# An antibody Fv against an Anoxybacillus Asp23 family protein

The binder covers a largely helical surface of an Asp23 family protein from Anoxybacillus. Hydrophobic side chains lie beside a cluster of glutamates, and two loops complete the site.

Target sequence: MRRYDAACATVATVVMMCLKERLEVVSEESTVDVQFRGLDRCTVTIALVMKSSAPVVSVCKEVQKEIVEEIRILTPFIVEHVHLIVKKLILEKTNA

Starting Fv: VH: EVQLVESGGGLVQPDGSLRLSCAVSGYSSYDFYSDNWIRQTPGKGLEWVASVNGVGQTNYNPSVKGRITISRDGSKNTFYLQMNSLRAEDTAVYYCAKFELIDFIWLSGVWGQGTLVTVSS VL: DIQLTQSPSSLSASVGDRVTITCRASKSIRLKGINHLNWYQQKPGRAPKLLIYAASNLQSGVPSRFSGSGSGTHFTLTISSLQPEDFATYYCQQSLGRKFTFGQGTKVEIK

Structure prediction before any mutation:
């Protein structure tokens, strides 16, 4: 239990770091689920909230690649799959 | 306390083989770790050689790939460095070290005292 | 591969001196706000001892005269007031991607 929860939290933290760097993504409204197969392999499922102006397909491809690479770099785990679900597009106009 | 003790060093002829052992004892509070071999020569300093983590994933320095294998026994109390086709440049003190992942950085506060491998040439 | 170059290779200093050692990485070792650089001290005949991790964090039990700074590709270890027990060789080490690299070392001799 403690190891599994720590492993999931570790992976989810890296995923959130990747999402926070993307201007096209509203990371605070996006959610991340991590499921392990065995001790070191995982599938990441992300419900993304994105800005409506974003080039959705290309941004999603870049995000998937970055997540796989950075989990490999920053953690002892290997991502087998990254599933991205665009949950919502926001008409984000910061008209202060 | 975690303690590491190397053994198996000695004199070996070029193109020979040698197996180093690292006995691991004690308690660790950290969830994620790797067991590592690091070698040191008088002129070149410290060089990381190989690692194996808690789930058996291995990594190697490119300079030794194909000749050197790291492994761990099933109890995880001992890990090994099998060295084949030894060359004069493999002459070094070999340390075992436990690296732990803390706040996304790999660091080691626990090292063995080293075992000397000498490849005669 | 990421190479680490330390400067100077050796130095001599008096007790009480401020000593500065630099480490330059061939590529940035900062990722997601974390600098993957550690500093070790090694005395003759002994295993290395961790001093500083993640560029600037002092390991437990290490005297406060040791400090680390820098980011990305340029890092510094400083000993604010050199003591006789600081005679040693100092190594920087990067741990990005679990392929560890050490600098060539800096030998500090006390006169």
């Amino acid at each position: 239990m403690r190891r599994y929860d720590a492993a999931c939290a570790t992976v989810a933290t890296v995923v959130m770091m990747c999402l926070k760097e993307r201007l096209e993504v509203v990371s605070e409204e996006s959610t991340v689920d991590v499921q392990f197969r065995g001790l070191d392999r995982c599938t990441v499922t992300i419900a993304l909230v994105m800005k409506s102006s974003a080039p959705v397909v290309s941004v999603c491809k870049e995000v998937q690649k970055e997540i796989v690479e950075e989990i490999r770099i920053l953690t002892p785990f290997i991502v087998e799959h990254v599933h991205l679900i665009v949950k919502k597009l926001i008409l984000e106009k910061t008209n202060a | 306390e975690v303690q590491l003790v190397e053994s198996g060093g000695g004199l070996v002829q070029p193109d020979g083989s040698l197996r180093l052992s690292c006995a691991v004892s004690g308690y660790s509070s950290y969830d994620f770790y790797s067991d590592n071999w690091i070698r040191q020569t008088p002129g070149k300093g410290l060089e990381w050689v190989a690692s194996v983590n808690g789930v058996g994933q291995t990594n190697y320095n490119p300079s030794v790939k194909g000749r050197i294998t790291i492994s761990r026994d099933g109890s995880k109390n001992t890990f090994y460095l099998q060295m084949n086709s030894l060359r004069a440049e493999d002459t070094a003190v070999y340390y075992c070290a436990k690296f732990e992942l803390i706040d996304f950085i790999w660091l080691s506060g626990v090292w063995g005292q080293g075992t000397l491998v000498t490849v005669s040439s | 591969d990421i190479q680490l170059t330390q400067s100077p290779s050796s130095l001599s200093a008096s007790v009480g001196d401020r000593v500065t050692i630099t480490c330059r990485a061939s590529k940035s070792i900062r990722l997601k706000g974390i600098n993957h650089l550690n500093w070790y001290q090694q005395k003759p005949g002994r295993a290395p001892k961790l001093l500083i991790y993640a560029a600037s964090n002092l390991q437990s039990g290490v005297p406060s005269r040791f400090s680390g700074s820098g980011s990305g590709t340029h890092f510094t270890l400083t000993i604010s007031s050199l003591q006789p027990e600081d005679f040693a060789t100092y190594y920087c080490q990067q741990s990005l991607g679990r392929k560890f690299t050490f600098g060539q070392g800096t030998k500090v001799e006390i006169k």

HC and LC mark heavy- and light-chain residues, and residues without either belong to the target. Numbering is sequential along each chain. All structures and binding effects here come from computational prediction, not from laboratory measurement. Each variant is compared with the baseline, the best design so far.

## CDR-L1 and the helical face

What does LC H36W do in CDR-L1? It is computed to be strongly unfavorable. LC His36 only grazes Leu74, and with tryptophan the complex cannot be modelled reliably. The larger ring may not fit, and histidine stays.

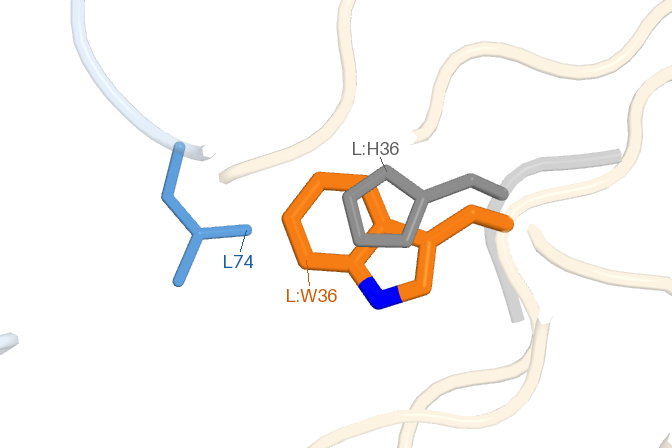
LC H36W overlaid on the earlier pose near Leu74, with the old side chain gray, the new one orange and target residues blue. Throughout, dashed lines are the polar contacts of just the one model drawn; the discussion ignores those that don't recur across predictions.

How about LC L31I, in the same loop? The swap is computed to be neutral. Leucine rests against Ile73 and Leu74, whereas isoleucine, branched nearer the backbone, merely brushes Glu70. The lost packing carries no clear cost, and the baseline keeps leucine.

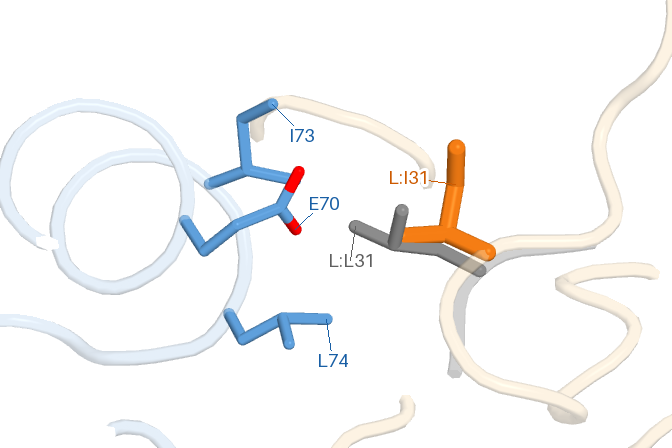
LC L31I with Glu70, Ile73 and Leu74.

## CDR-H2 and the acidic residues

What happens when HC V55T, HC W106Y and LC K32R arrive together? The trio is computed to be favorable and becomes the baseline. In CDR-H2, HC Thr55 keeps valine's packing on Leu39 and Asp40 and adds a hydrogen bond to Asp40. In CDR-H3, HC Tyr106 touches Thr75 and Pro76 lightly, where tryptophan lay against Pro76.

LC Arg32 retains lysine's salt bridges to Glu21 and Glu66, adds one to Glu70, and reaches Met17 and Cys18. Its broad guanidinium group plausibly suits clustered carboxylates, although the credit cannot be divided among the three mutations.

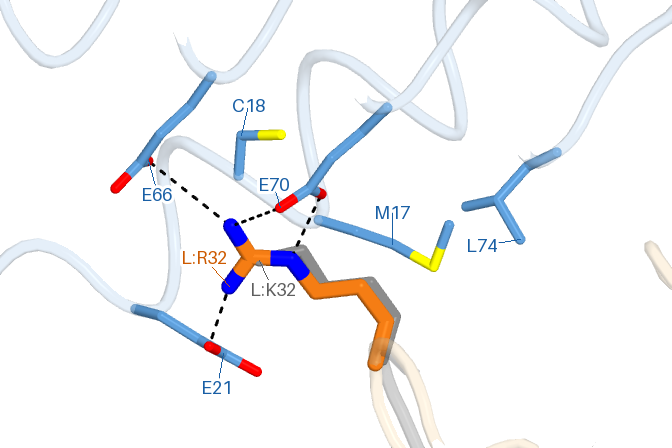
LC K32R with Met17, Cys18, Glu21, Glu66 and Glu70.

How do HC T55R, HC Y106L and, in CDR-L3, LC G97S fare? This combination is computed to be strongly unfavorable, leaves no dependable pose, and is dropped. It removes the threonine bonded to Asp40, an aromatic ring near Pro76 and a flexible glycine beside Ile73. Any of these could matter.

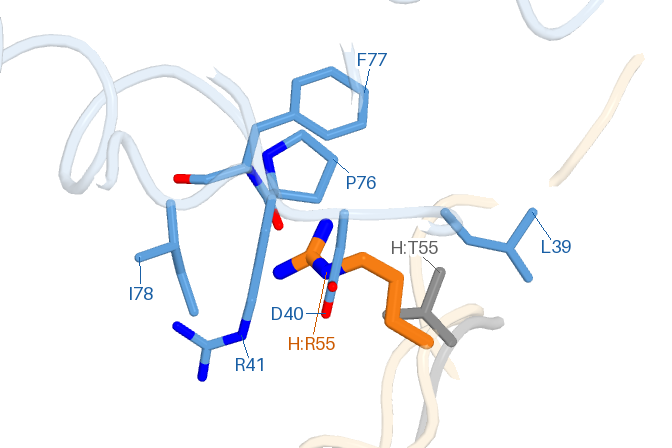
HC T55R overlaid on the earlier pose near Leu39, Asp40 and Arg41.

And HC Q57R alone, in CDR-H2? It is computed to be strongly unfavorable, so glutamine remains. HC Gln57 links two target loops by hydrogen bonding to Asp40 and the Pro76 backbone. Arginine might seem a natural partner for aspartate, but no trustworthy pose emerges to show what it does.

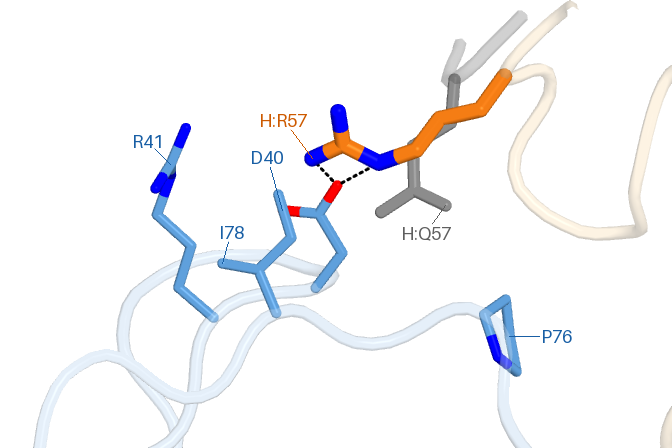
HC Q57R with Asp40, Arg41, Pro76 and Ile78.

## The light chain at Ile73 and Leu74

What follows from pairing HC S108A in CDR-H3 with LC L96Y in CDR-L3? The pair is computed to be strongly favorable and is carried forward. HC position 108 makes no lasting target contact with either side chain, and LC Tyr96 sits on Ile73 as leucine did. LC Arg98 gains a hydrogen bond to the Phe77 backbone, but the contacts hardly explain so large a gain.

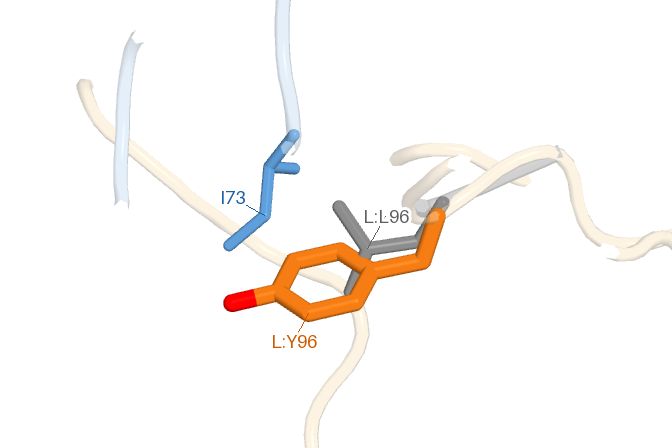
LC L96Y with Ile73.

Back in CDR-L1, what does LC H36L bring? Leucine is computed to be favorable and joins the baseline. It packs against Leu74, which histidine only skimmed, and LC Gly97 gains a backbone-to-backbone hydrogen bond with Ile73. LC Arg98 loses its bonds to the Arg72 and Phe77 backbones. Given the tryptophan result, this spot seems to suit a nonpolar side chain of moderate size.

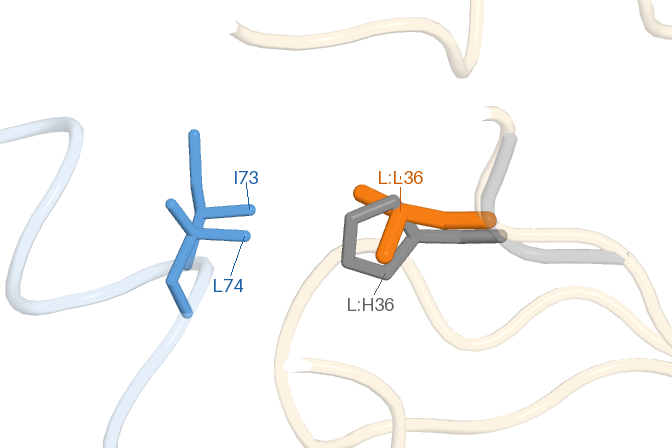
LC H36L with Ile73 and Leu74.

## Between Asp40 and Pro76

Where do HC D31P, HC Q57R and LC R98H lead? Their net effect is computed to be neutral, and the baseline stands. In CDR-H1, proline gives up aspartate's faint contact with Ala6. HC Arg57 forms a salt bridge with Asp40, keeps the Pro76 backbone bond and packs on Ile78, but approaches the like-charged Arg41. LC His98 bonds to the backbones of Arg72 and Thr75 instead of Pro76. Gains and losses may cancel.

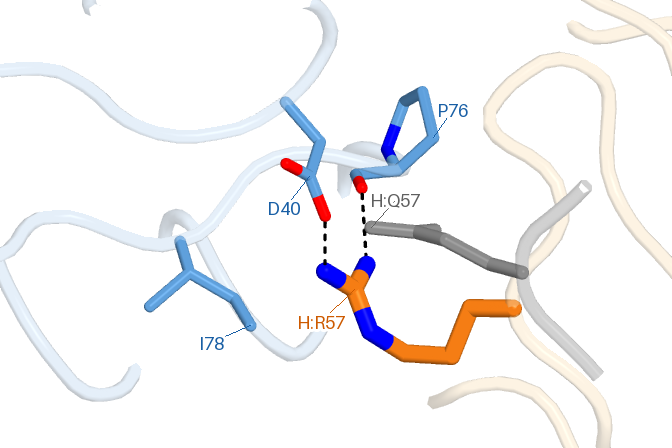
HC Q57R with Asp40, Pro76 and Ile78.

What about HC Q57E with HC Y106F and LC Y96G? The set is computed to be strongly unfavorable, has no reliable pose, and is discarded. Glutamate would bring negative charge toward Asp40 and cannot donate glutamine's hydrogen bonds. Glycine removes the ring on Ile73, and phenylalanine lacks tyrosine's hydroxyl. No single cause can be assigned.

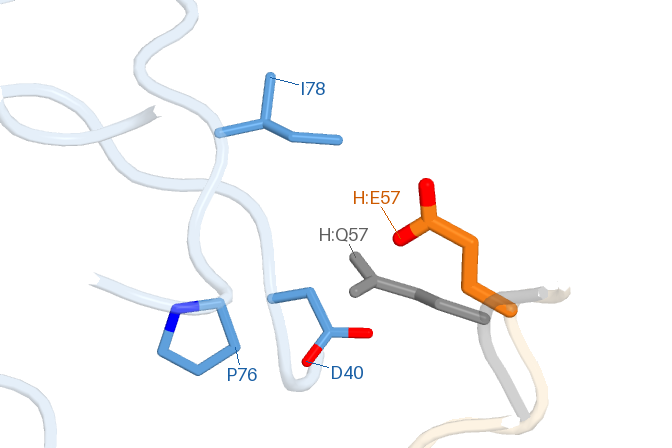
HC Q57E overlaid on the earlier pose near Asp40, Pro76 and Ile78.

How does HC Q57R behave by itself on the present baseline? It is computed to be unfavorable, and glutamine is retained. Arginine again pairs with Asp40 and lies against Ile78, close to Arg41, but here lacks the Pro76 backbone bond that it kept in the neutral triple variant. That loss and the nearby positive charge may outweigh the salt bridge.

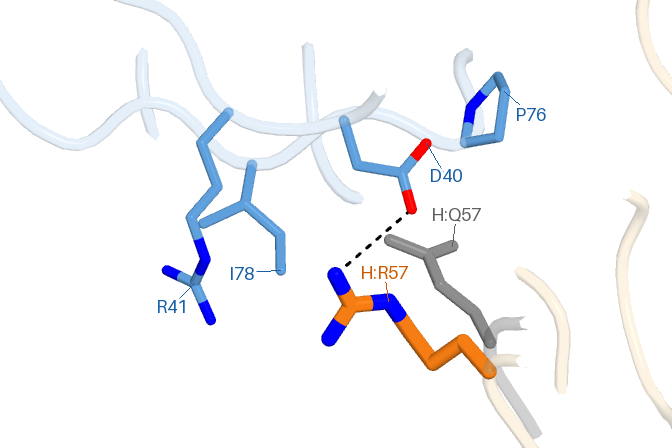
HC Q57R with Asp40, Arg41, Pro76 and Ile78.

## Around the Pro76 loop

What comes of HC F32P, HC L101Y and LC R98K? Together they are computed to be unfavorable and are set aside. In CDR-H1, HC Phe32 spans Arg3, Ala6, Ala7, Pro76 and Phe77, while proline holds none of them. In CDR-H3, HC Tyr101 turns leucine's light touch into packing on Thr10, Leu74, Thr75 and Pro76, with a bond to the Leu74 backbone. LC Lys98 moves its bonding from Pro76 to the Arg72 and Thr75 backbones. Losing the phenylalanine is a plausible cost, though it is not isolated.

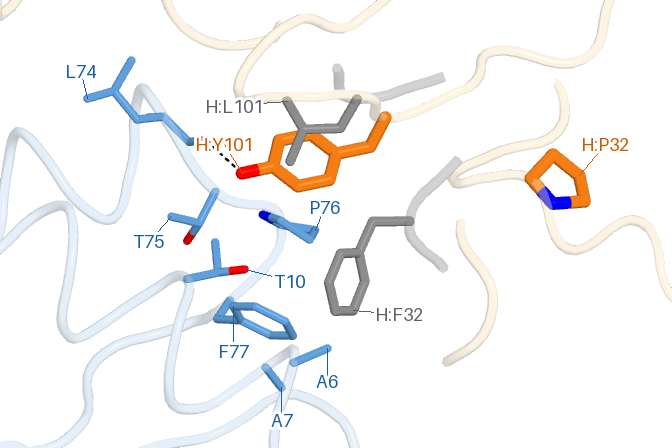
HC L101Y and HC F32P with Ala6, Ala7, Thr10, Leu74, Pro76 and Phe77.

What is the effect of the reversion HC Y106W? Tryptophan is computed to be unfavorable, so tyrosine stays. The bigger ring packs more fully on Pro76, yet HC Phe32 loses Arg3 and LC Gly97 loses its bond to Ile73. Extra bulk here may unsettle contacts elsewhere.

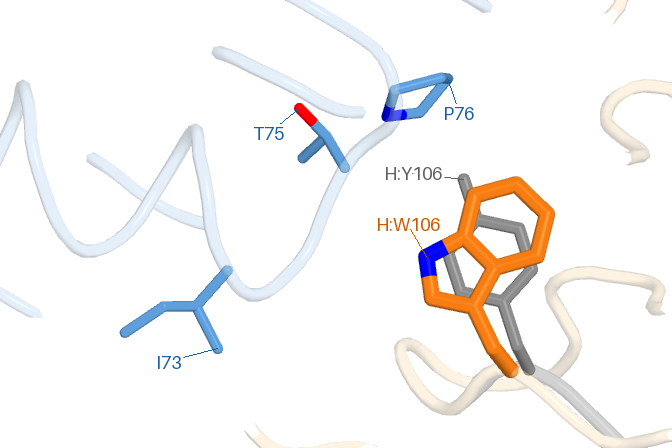
HC Y106W with Ile73, Thr75 and Pro76.

And LC R98H without other mutations? It is computed to be neutral, leaving arginine in place. Histidine trades arginine's packing and backbone bond at Pro76 for bonds to the Arg72 and Thr75 backbones. These partners are uncharged, which may explain why a positive charge seems dispensable.

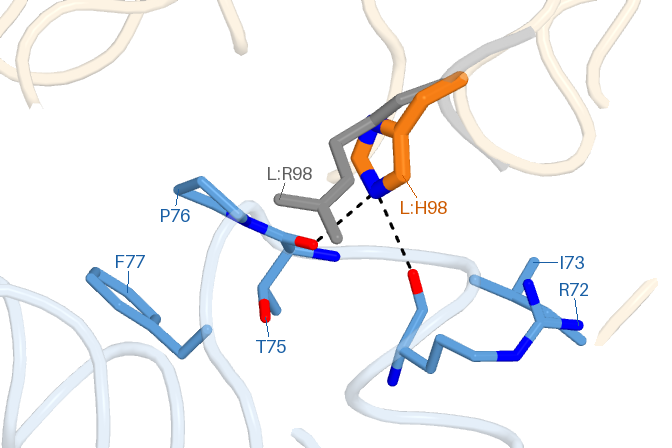
LC R98H with Arg72, Thr75 and Pro76.

How does CDR-H3 respond to HC L101F with HC Y106N? This variant is computed to be strongly unfavorable and is not kept. HC Phe101 reaches beyond leucine to pack on Thr10 and Leu74 through Phe77, and HC Asn106 touches Thr75 and Pro76 as lightly as tyrosine did. Meanwhile HC Phe32 loses Arg3, Ala6 and Ala7. The new ring may displace it, or the missing tyrosine may be responsible.

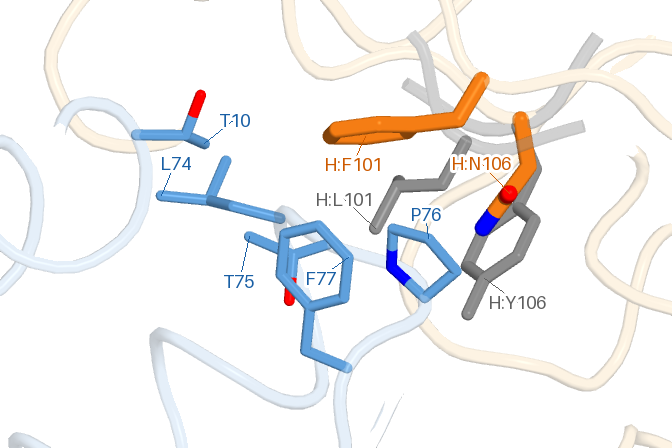
HC L101F and HC Y106N with Thr10, Leu74, Pro76 and Phe77, the old binder overlaid on the new pose.

What do HC D31E, HC Y106S and LC G97N do? They are computed to be strongly unfavorable as a group, and the baseline holds. HC Glu31 reaches Arg3, where aspartate grazed Ala6, but HC Ser106 has no steady target contact and LC Asn97 lacks glycine's backbone bond to Ile73. HC Gln57 also loses both hydrogen bonds, and LC Arg98 its bond to Pro76, suggesting a widely loosened interface.

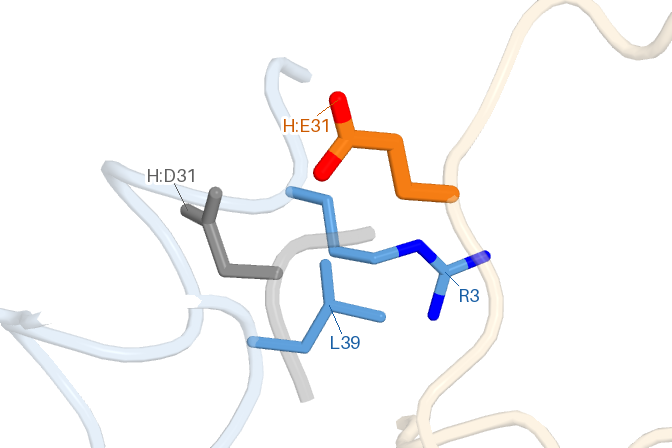
HC D31E with Arg3 and Leu39, the old binder overlaid on the new pose.

## What the target asks of a binder

The best design carries HC V55T, W106Y and S108A, with LC K32R, H36L and L96Y. Its interface is modelled with confidence, and it is computed to be far more favorable than the start.

Final Fv: VH: EVQLVESGGGLVQPDGSLRLSCAVSGYSSYDFYSDNWIRQTPGKGLEWVASVNGTGQTNYNPSVKGRITISRDGSKNTFYLQMNSLRAEDTAVYYCAKFELIDFIYLAGVWGQGTLVTVSS VL: DIQLTQSPSSLSASVGDRVTITCRASKSIRLRGINLLNWYQQKPGRAPKLLIYAASNLQSGVPSRFSGSGSGTHFTLTISSLQPEDFATYYCQQSYGRKFTFGQGTKVEIK

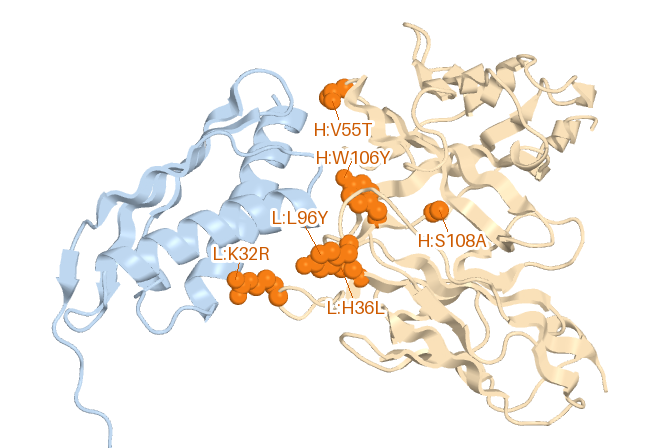
The final complex, with the target pale blue, the binder pale orange and side chains that differ from the start as orange spheres.

The predictions favor nonpolar cover for the helices: LC Leu36 on Leu74, LC Tyr96 on Ile73, HC Phe32 across Ala6, Ala7 and the Pro76 loop, and HC Phe104, never varied, on Thr13, Val14, Met17 and Leu74. They favor LC Arg32 at the glutamate cluster and the uncharged hydrogen-bond donors HC Thr55 and HC Gln57 at Asp40. Tyrosine is preferred at HC 106, and LC Gly97 supplies a backbone bond to Ile73. Apart from LC Leu36 and HC Tyr106, the adopted mutations are supported only in combination.

LC 31 tolerates isoleucine, and LC 98 tolerates histidine. The predictions argue against tryptophan at LC 36 or HC 106, against charge at HC 57 and, less certainly, against aromatic rings at HC 101. Added contact at one position is worth judging by what the rest of the modelled interface gives up.